Engineer: The target is FAD assembly factor SdhE from Reinekea, possibly one domain of it: MLELDVILLPFTEKRYRDLSPEDQRDYHALINCEDQDLFNWFMEKAVCPDPSIRRMVNLVLEHARQG

The starting nanobody, numbered sequentially, is: QVQLQESGGGLVQAGGSLRLSCAASGSFSKMLLSGWYRQAPGKQRELLASITSDGRANYADSVKDRFTISRDNAKNTVYLQINSLKPEDTAVYYCNSLLQLDGRRLRSYWGQGTQVTVSS

Predicted complex (target, then binder):
Amino acid sequence: MLELDVILLPFTEKRYRDLSPEDQRDYHALINCEDQDLFNWFMEKAVCPDPSIRRMVNLVLEHARQG
Amino acid sequence: QVQLQESGGGLVQAGGSLRLSCAASGSFSKMLLSGWYRQAPGKQRELLASITSDGRANYADSVKDRFTISRDNAKNTVYLQINSLKPEDTAVYYCNSLLQLDGRRLRSYWGQGTQVTVSS
């Protein structure tokens, strides 16, 4: 089962610090969402209706895929 | 049971300073990302400053020169030094932390808030 920490931890530790202030605010909004929503978005079972959070989900997934 | 508790708020005259503290307690392994927010009546909660587990701080432009965020990992505490206070800084100040819990789960927590009131 995919664990949220496998996706979020590398981004939080390595990528967050270099985000713009706006993107940092949006990342905080993402991590404060419900775990079930986060799971569904990162497993690509649903698309977040909020454009700014959706952009953050995609940025986190992009980072995870670059490995 | 994890809790964040803010302290250090109060009434202060314009030009003064306060040091806010946010202590995390309970069963967790690491504070990954912490932030300080404020919310004035009728306004949205705004992010003021953040700090990563390795100590890198980031600030909103509105407070960049007056506020300093820091952390003490031994005490699991995040601080916000707020200097040169203005009446416009009057708000409830909240901390938020993304914690790594047992079992490698990540979960975000909020404190209860601490009131800062700046008189002119």

Analyst: All structures and binding effects here come from computer prediction, not laboratory measurement.

Engineer: The first step is S108Y in CDR3. What happens when this serine, hydrogen-bonded to target Asn32, becomes tyrosine?

Analyst: The variant underperforms in silico, so the starting design remains the template. Tyr108 lies against target Ile31 and Asn32, but its hydrogen bond is gone, as are the binder's Asn96 bond to Asn32 and Leu98 contact with Ile31. The ring probably crowds its neighbours.

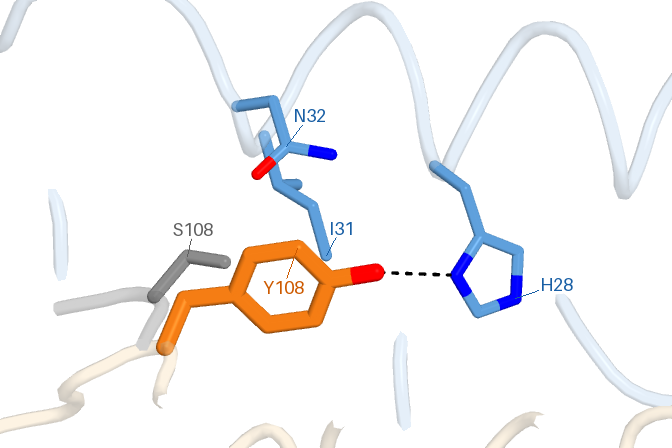
S108Y beside target His28, Ile31 and Asn32, with the old side chain gray, the new one orange and target residues blue. In every panel, a dashed line is a polar contact in that particular model; only those that persist from model to model count as bonds in the text.

Engineer: What about D54Y+R104K? Asp54 in CDR2 forms a salt bridge with target Arg17, while Arg104 in CDR3 grazes target Asp5.

Analyst: That is a much poorer predicted binder, with no reliable placement on the target. Losing the salt bridge is a plausible cause, though the substitutions are not separated.

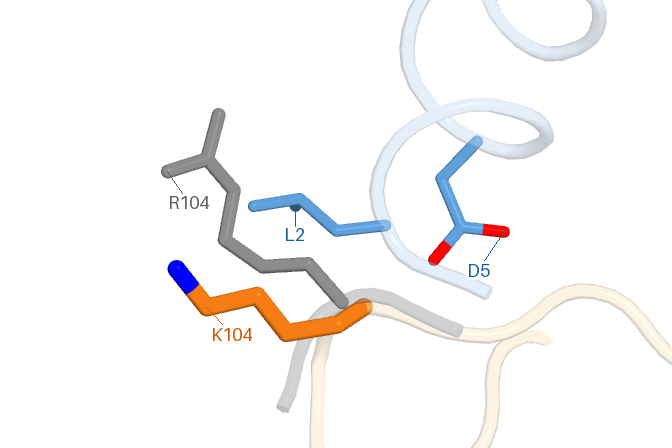
R104K with target Leu2 and Asp5.

Engineer: Next is L106S+S108N in CDR3. Leu106 rests on target Asp5, Leu8 and Leu9, and Ser108 bonds to target Asn32.

Analyst: The pair is inferior by the score. Ser106 hydrogen-bonds to target Asp5, and Asn108 to target Asn32 and the Ile31 backbone. These bonds may not repay the lost hydrophobic cover over the two leucines.

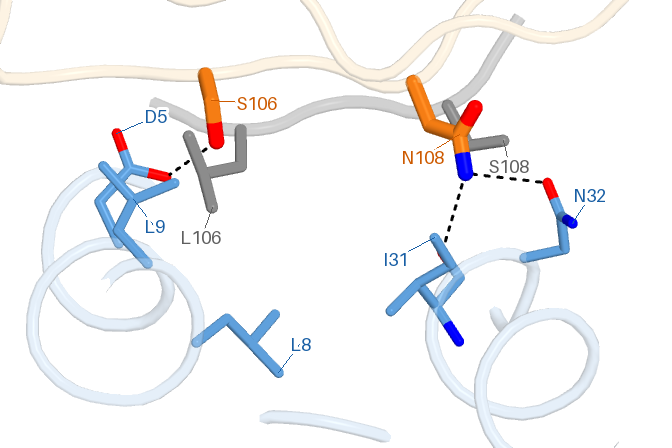
L106S+S108N with target Asp5, Leu8, Leu9, Ile31 and Asn32.

Engineer: In CDR1, Lys30 pairs with target Glu13. How does K30R fare?

Analyst: Predicted binding is essentially unchanged, and the template keeps lysine. Arginine makes the same salt bridge, so either positive side chain seems to serve.

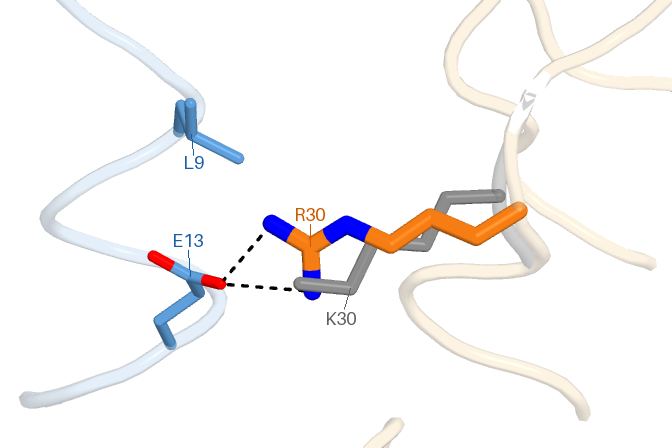
K30R with target Leu9 and Glu13.

Engineer: And K30H+L32M+S108Y? On the target, Lys30 meets Glu13, Leu32 touches Leu9 and Glu13, and Ser108 bonds to Asn32.

Analyst: This is expected to hurt badly, and the model finds no convincing complex. Tyr108 is already unfavourable alone, and the mostly neutral histidine probably weakens the charge pairing. Methionine's share is unknown.

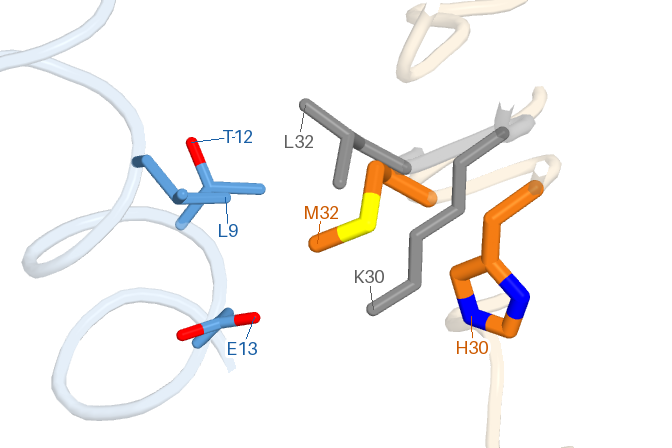
K30H+L32M with target Leu9, Thr12 and Glu13.

Engineer: Leu33 in CDR1 sits among target Thr12, Tyr16, Tyr27 and His28. What does L33Y do?

Analyst: It gives a poorer predicted binder whose position is uncertain. The hollow among those residues may be too tight for a ring and its hydroxyl.

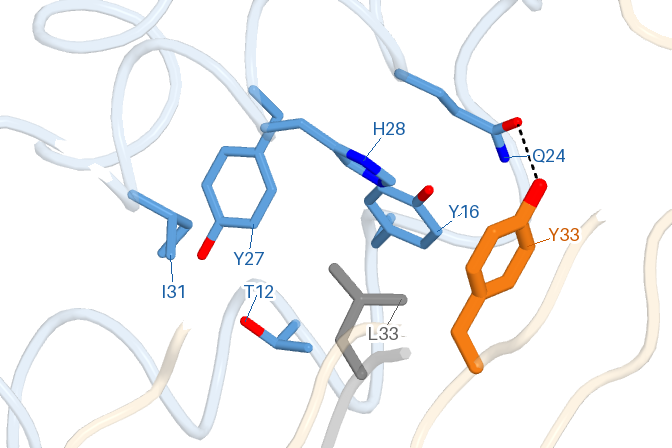
L33Y with target Thr12, Tyr16, Gln24, Tyr27, His28 and Ile31.

Engineer: Now N58F+L106M. Asn58 in CDR2 hydrogen-bonds to target Gln24, and Leu106 covers target Asp5, Leu8 and Leu9.

Analyst: This outperforms the template in silico and replaces it. Phe58 spreads across target Tyr16, Arg17 and Gln24. Met106 keeps leucine's partners, with a backbone hydrogen bond to Asp5. The broader packing may outweigh losing both the Gln24 bond and binder Arg56's salt bridge to target Asp18.

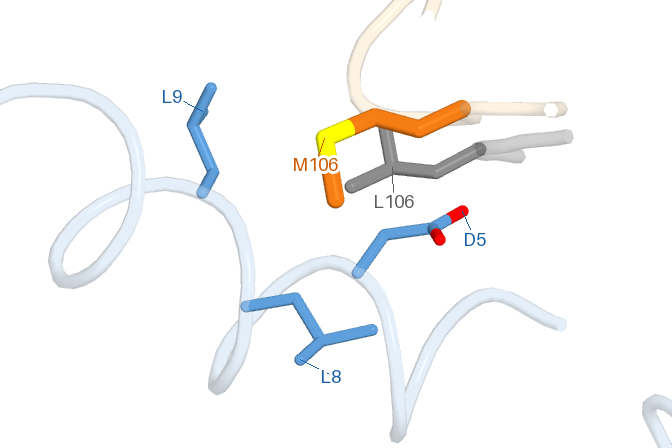
L106M with target Asp5, Leu8 and Leu9.

Engineer: What about S50L, at the CDR2 serine that hydrogen-bonds to target Tyr16?

Analyst: By the score it is far inferior, and no dependable binding mode emerges. Leucine cannot make that bond and probably needs more room than is available.

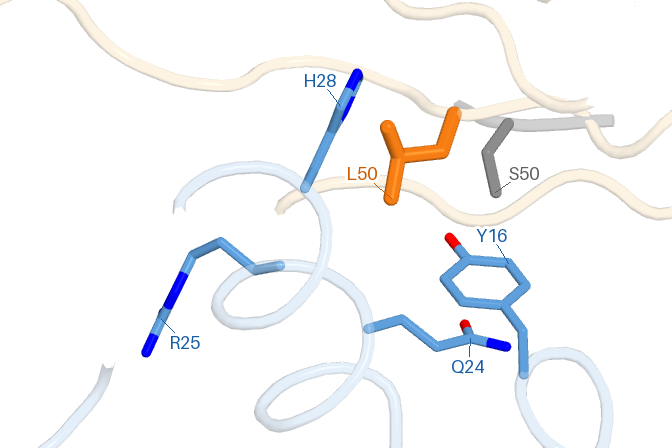
S50L with target Tyr16, Gln24, Arg25 and His28.

Engineer: Take L98V+R104Y+M106K, all in CDR3. Leu98 contacts target Ile31, Arg104 brushes target Leu2 and Asp5, and Met106 covers target Asp5, Leu8 and Leu9.

Analyst: Together they underperform severely in silico, leaving the docking unresolved. Valine may fall short of Ile31, and lysine would put a charge near leucines, but neither is tested alone.

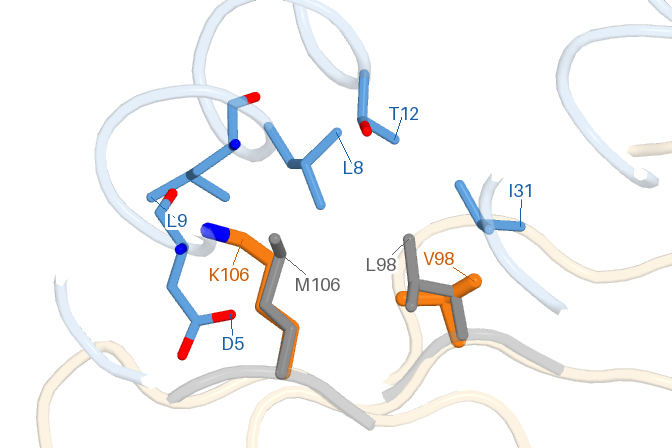
L98V+M106K laid onto the earlier design's pose, with target Asp5, Leu8, Leu9, Thr12 and Ile31.

Engineer: Then L33I+M106L? Leu33 touches target Thr12, Tyr16, Tyr27 and His28, while Met106 lies on target Asp5, Leu8 and Leu9.

Analyst: The result is a far poorer predicted binder, and it shifts on the target. Ile33 keeps only Thr12 and Tyr16, and Leu106 only Leu8. Binder Arg107 gains a salt bridge to target Asp35, but Leu47, Phe58 and Asn96 each lose a contact. Since leucine fits at 106 in the starting design, isoleucine is the likelier cause.

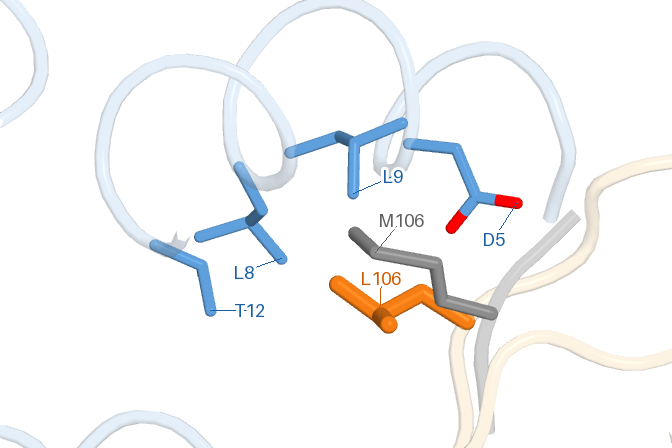
M106L with target Asp5, Leu8, Leu9 and Thr12.

Engineer: In S53Q+R105M, Ser53 of CDR2 starts out hydrogen-bonded to target Glu13, and Arg105 of CDR3 just reaches target Asp5. What follows?

Analyst: The pair is expected to hurt. Gln53 scarcely meets Glu13, while Met105 settles against target Leu2. That contact may not compensate for a lost hydrogen bond and one less positive charge near an acidic residue.

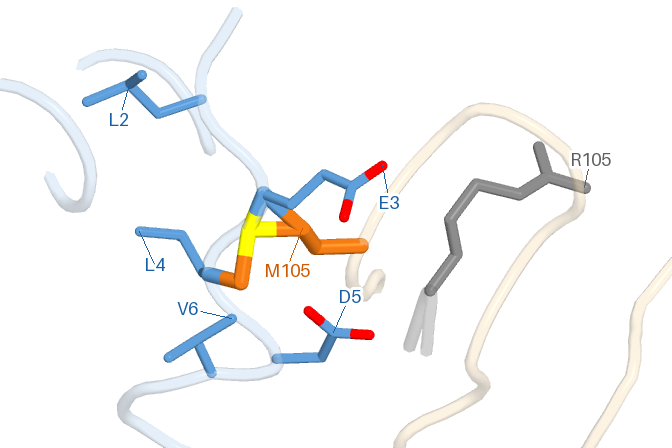
R105M with target Leu2, Glu3, Leu4, Asp5 and Val6.

Engineer: How about L32P+F58Y+M106L? On the target, Leu32 touches Leu9; Phe58 spans Tyr16, Arg17 and Gln24; and Met106 covers Asp5, Leu8 and Leu9.

Analyst: It underperforms in silico, and the nanobody moves. Pro32 meets target Leu9 and Thr12, Tyr58 lies on Pro21 and Gln24, and Leu106 trades the leucines for Thr12. CDR3 gains hydrogen bonds, but framework Leu47 leaves target Arg25 and His28, and Leu33 leaves Tyr27. That lost packing may explain the decline.

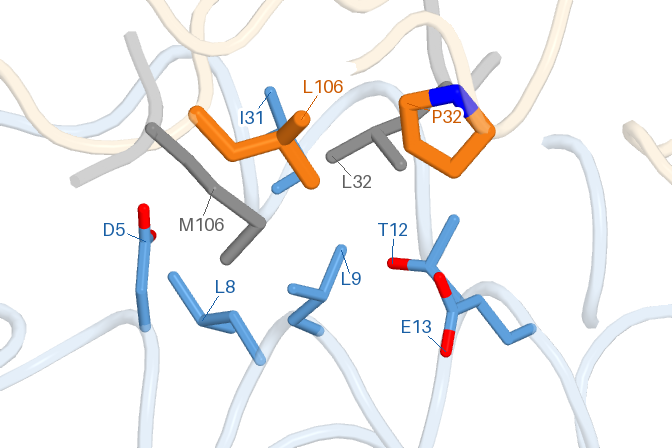
L32P+M106L with target Asp5, Leu8, Leu9, Thr12, Glu13 and Ile31.

Engineer: Next, L32Q+S50N+R56Y. Leu32 contacts target Leu9, Ser50 bonds to target Tyr16, and Arg56 in CDR2 lies against the like-charged target Arg17.

Analyst: This is greatly inferior by the score, with no trustworthy arrangement. Any relief from charge repulsion may be swamped by enlarging Ser50 or making position 32 polar.

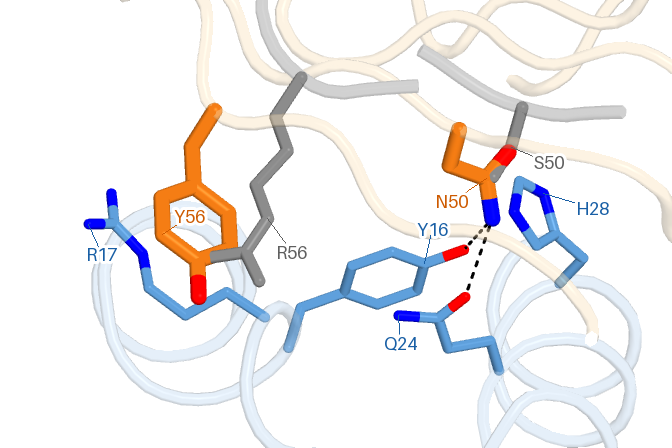
S50N+R56Y with target Tyr16, Arg17, Gln24 and His28.

Engineer: What does L33I do alone, in that hollow formed by target Thr12, Tyr16, Tyr27 and His28?

Analyst: It is expected to hurt greatly. Ile33 loses His28, and binder Phe58 slides from target Tyr16 and Arg17 toward Pro21, although Arg56 gains a bond to the Arg17 backbone. Isoleucine matches leucine in size but branches nearer the backbone, so shape appears to matter.

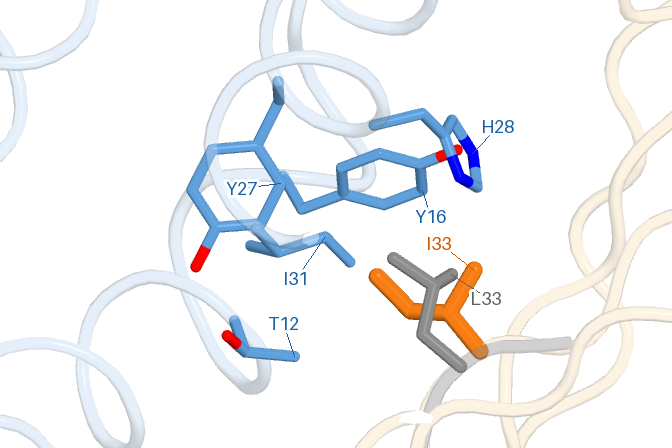
L33I with target Thr12, Tyr16, Tyr27, His28 and Ile31.

Engineer: And L33F+S50T+D54E? Leu33 fills that hollow, Ser50 bonds to target Tyr16, and Asp54 pairs with target Arg17.

Analyst: Predicted binding is much poorer, and the model cannot settle on a complex. Each substitution keeps similar chemistry but adds bulk, which suggests a tight fit without identifying where.

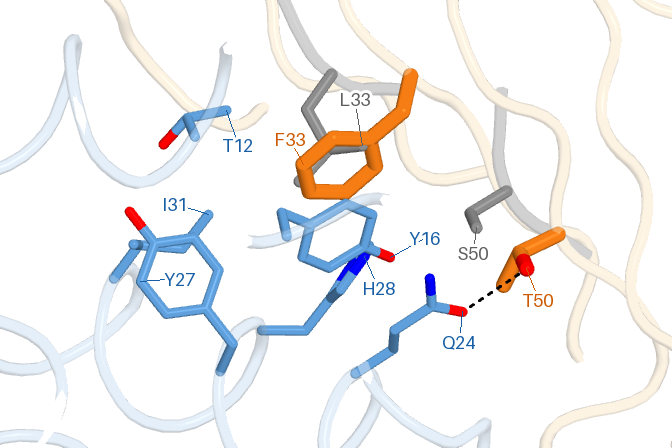
L33F+S50T with target Thr12, Tyr16, Gln24, Tyr27, His28 and Ile31.

Engineer: What about M106L alone, where methionine covers target Asp5, Leu8 and Leu9?

Analyst: It is superior by the score and becomes the template. Leucine keeps the same partners and backbone bond, so the contacts don't explain the gain. Only N58F now differs from the start, which credits Phe58 with the earlier predicted improvement.

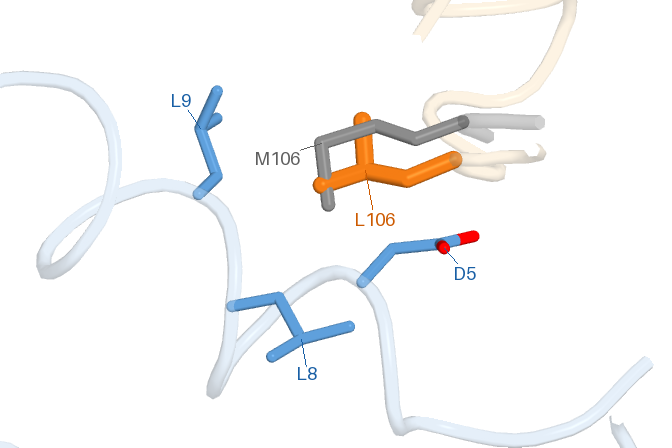
M106L with target Asp5, Leu8 and Leu9.

Engineer: Consider K30R+T52L+S108A. Lys30 pairs with target Glu13, Thr52 in CDR2 touches target Tyr16, and Ser108 bonds to target Asn32.

Analyst: The trio is a better predicted binder and is carried forward. Arg30 keeps the salt bridge, Leu52 reaches target Thr12 as well as Tyr16, and Ala108 nestles against target Ile31 and Asn32. Binder Leu32 and Leu98 each lose a contact. K30R alone is neutral earlier, so the added nonpolar packing may be responsible, though neither other substitution is isolated.

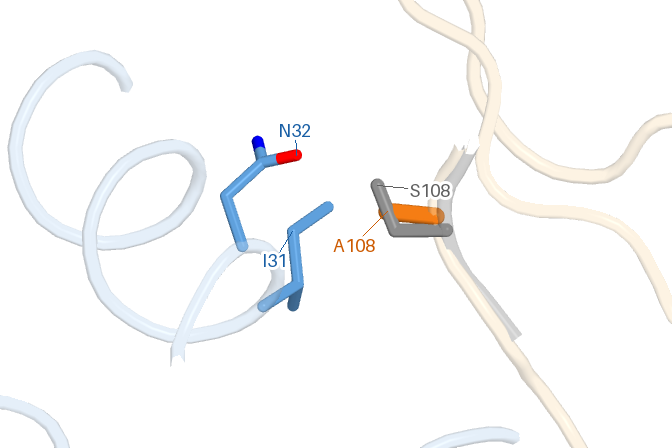
S108A with target Ile31 and Asn32.

Engineer: Gln100 in CDR3 only skims target Leu9. What does Q100L bring?

Analyst: It comes out level in silico, so the template stays. Leu100 merely brushes target Asp5 and Leu9, probably too lightly to matter.

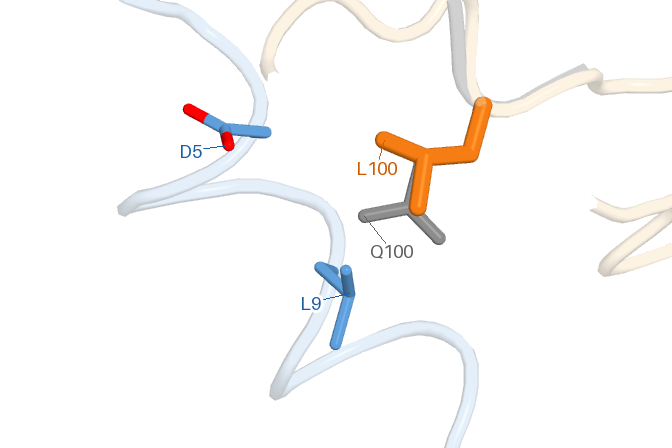
Q100L with target Asp5 and Leu9.

Engineer: Which design is best overall?

Analyst: The one carrying K30R+T52L+N58F+S108A, a far better predicted binder than the start, with a confidently modelled interface: QVQLQESGGGLVQAGGSLRLSCAASGSFSRMLLSGWYRQAPGKQRELLASILSDGRAFYADSVKDRFTISRDNAKNTVYLQINSLKPEDTAVYYCNSLLQLDGRRLRAYWGQGTQVTVSS

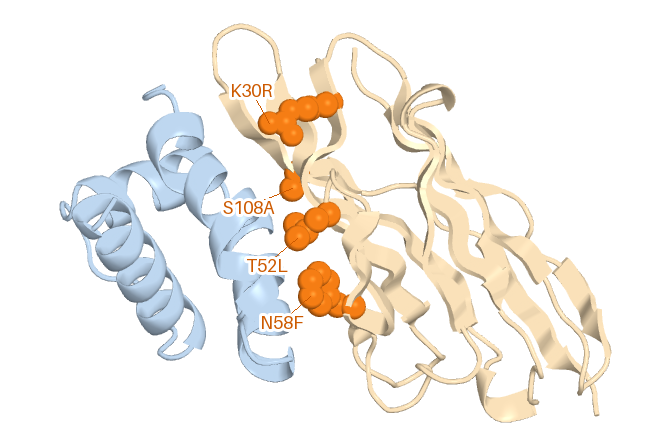
The whole final complex, with the target pale blue, the binder pale orange and side chains that differ from the start as orange spheres.

Engineer: What does this target want from a binder?

Analyst: The predictions favor closely fitted nonpolar side chains on its helices: leucine at binder position 33 among target Thr12, Tyr16, Tyr27 and His28; phenylalanine at 58 across Tyr16, Arg17 and Gln24; and leucine at 106 over Leu8 and Leu9. Leucine at 52 and alanine at 108 are supported only jointly.

Polar contacts accompany that packing: a positive residue at 30 for target Glu13, Asp54 for target Arg17, and a small Ser50 for target Tyr16. Throughout the best design's lineage, binder Leu47 and Leu98 are retained, finally covering target Arg25, His28 and Ile31, while binder Tyr37 bonds to His28, and Asn96 and Trp110 to Asn32.

The predictions disfavor rings or isoleucine at 33, anything larger than serine tried at 50, tyrosine at 108 and, less certainly, polar side chains at 106. Extra hydrogen bonds are not expected to help when they cost the central packing.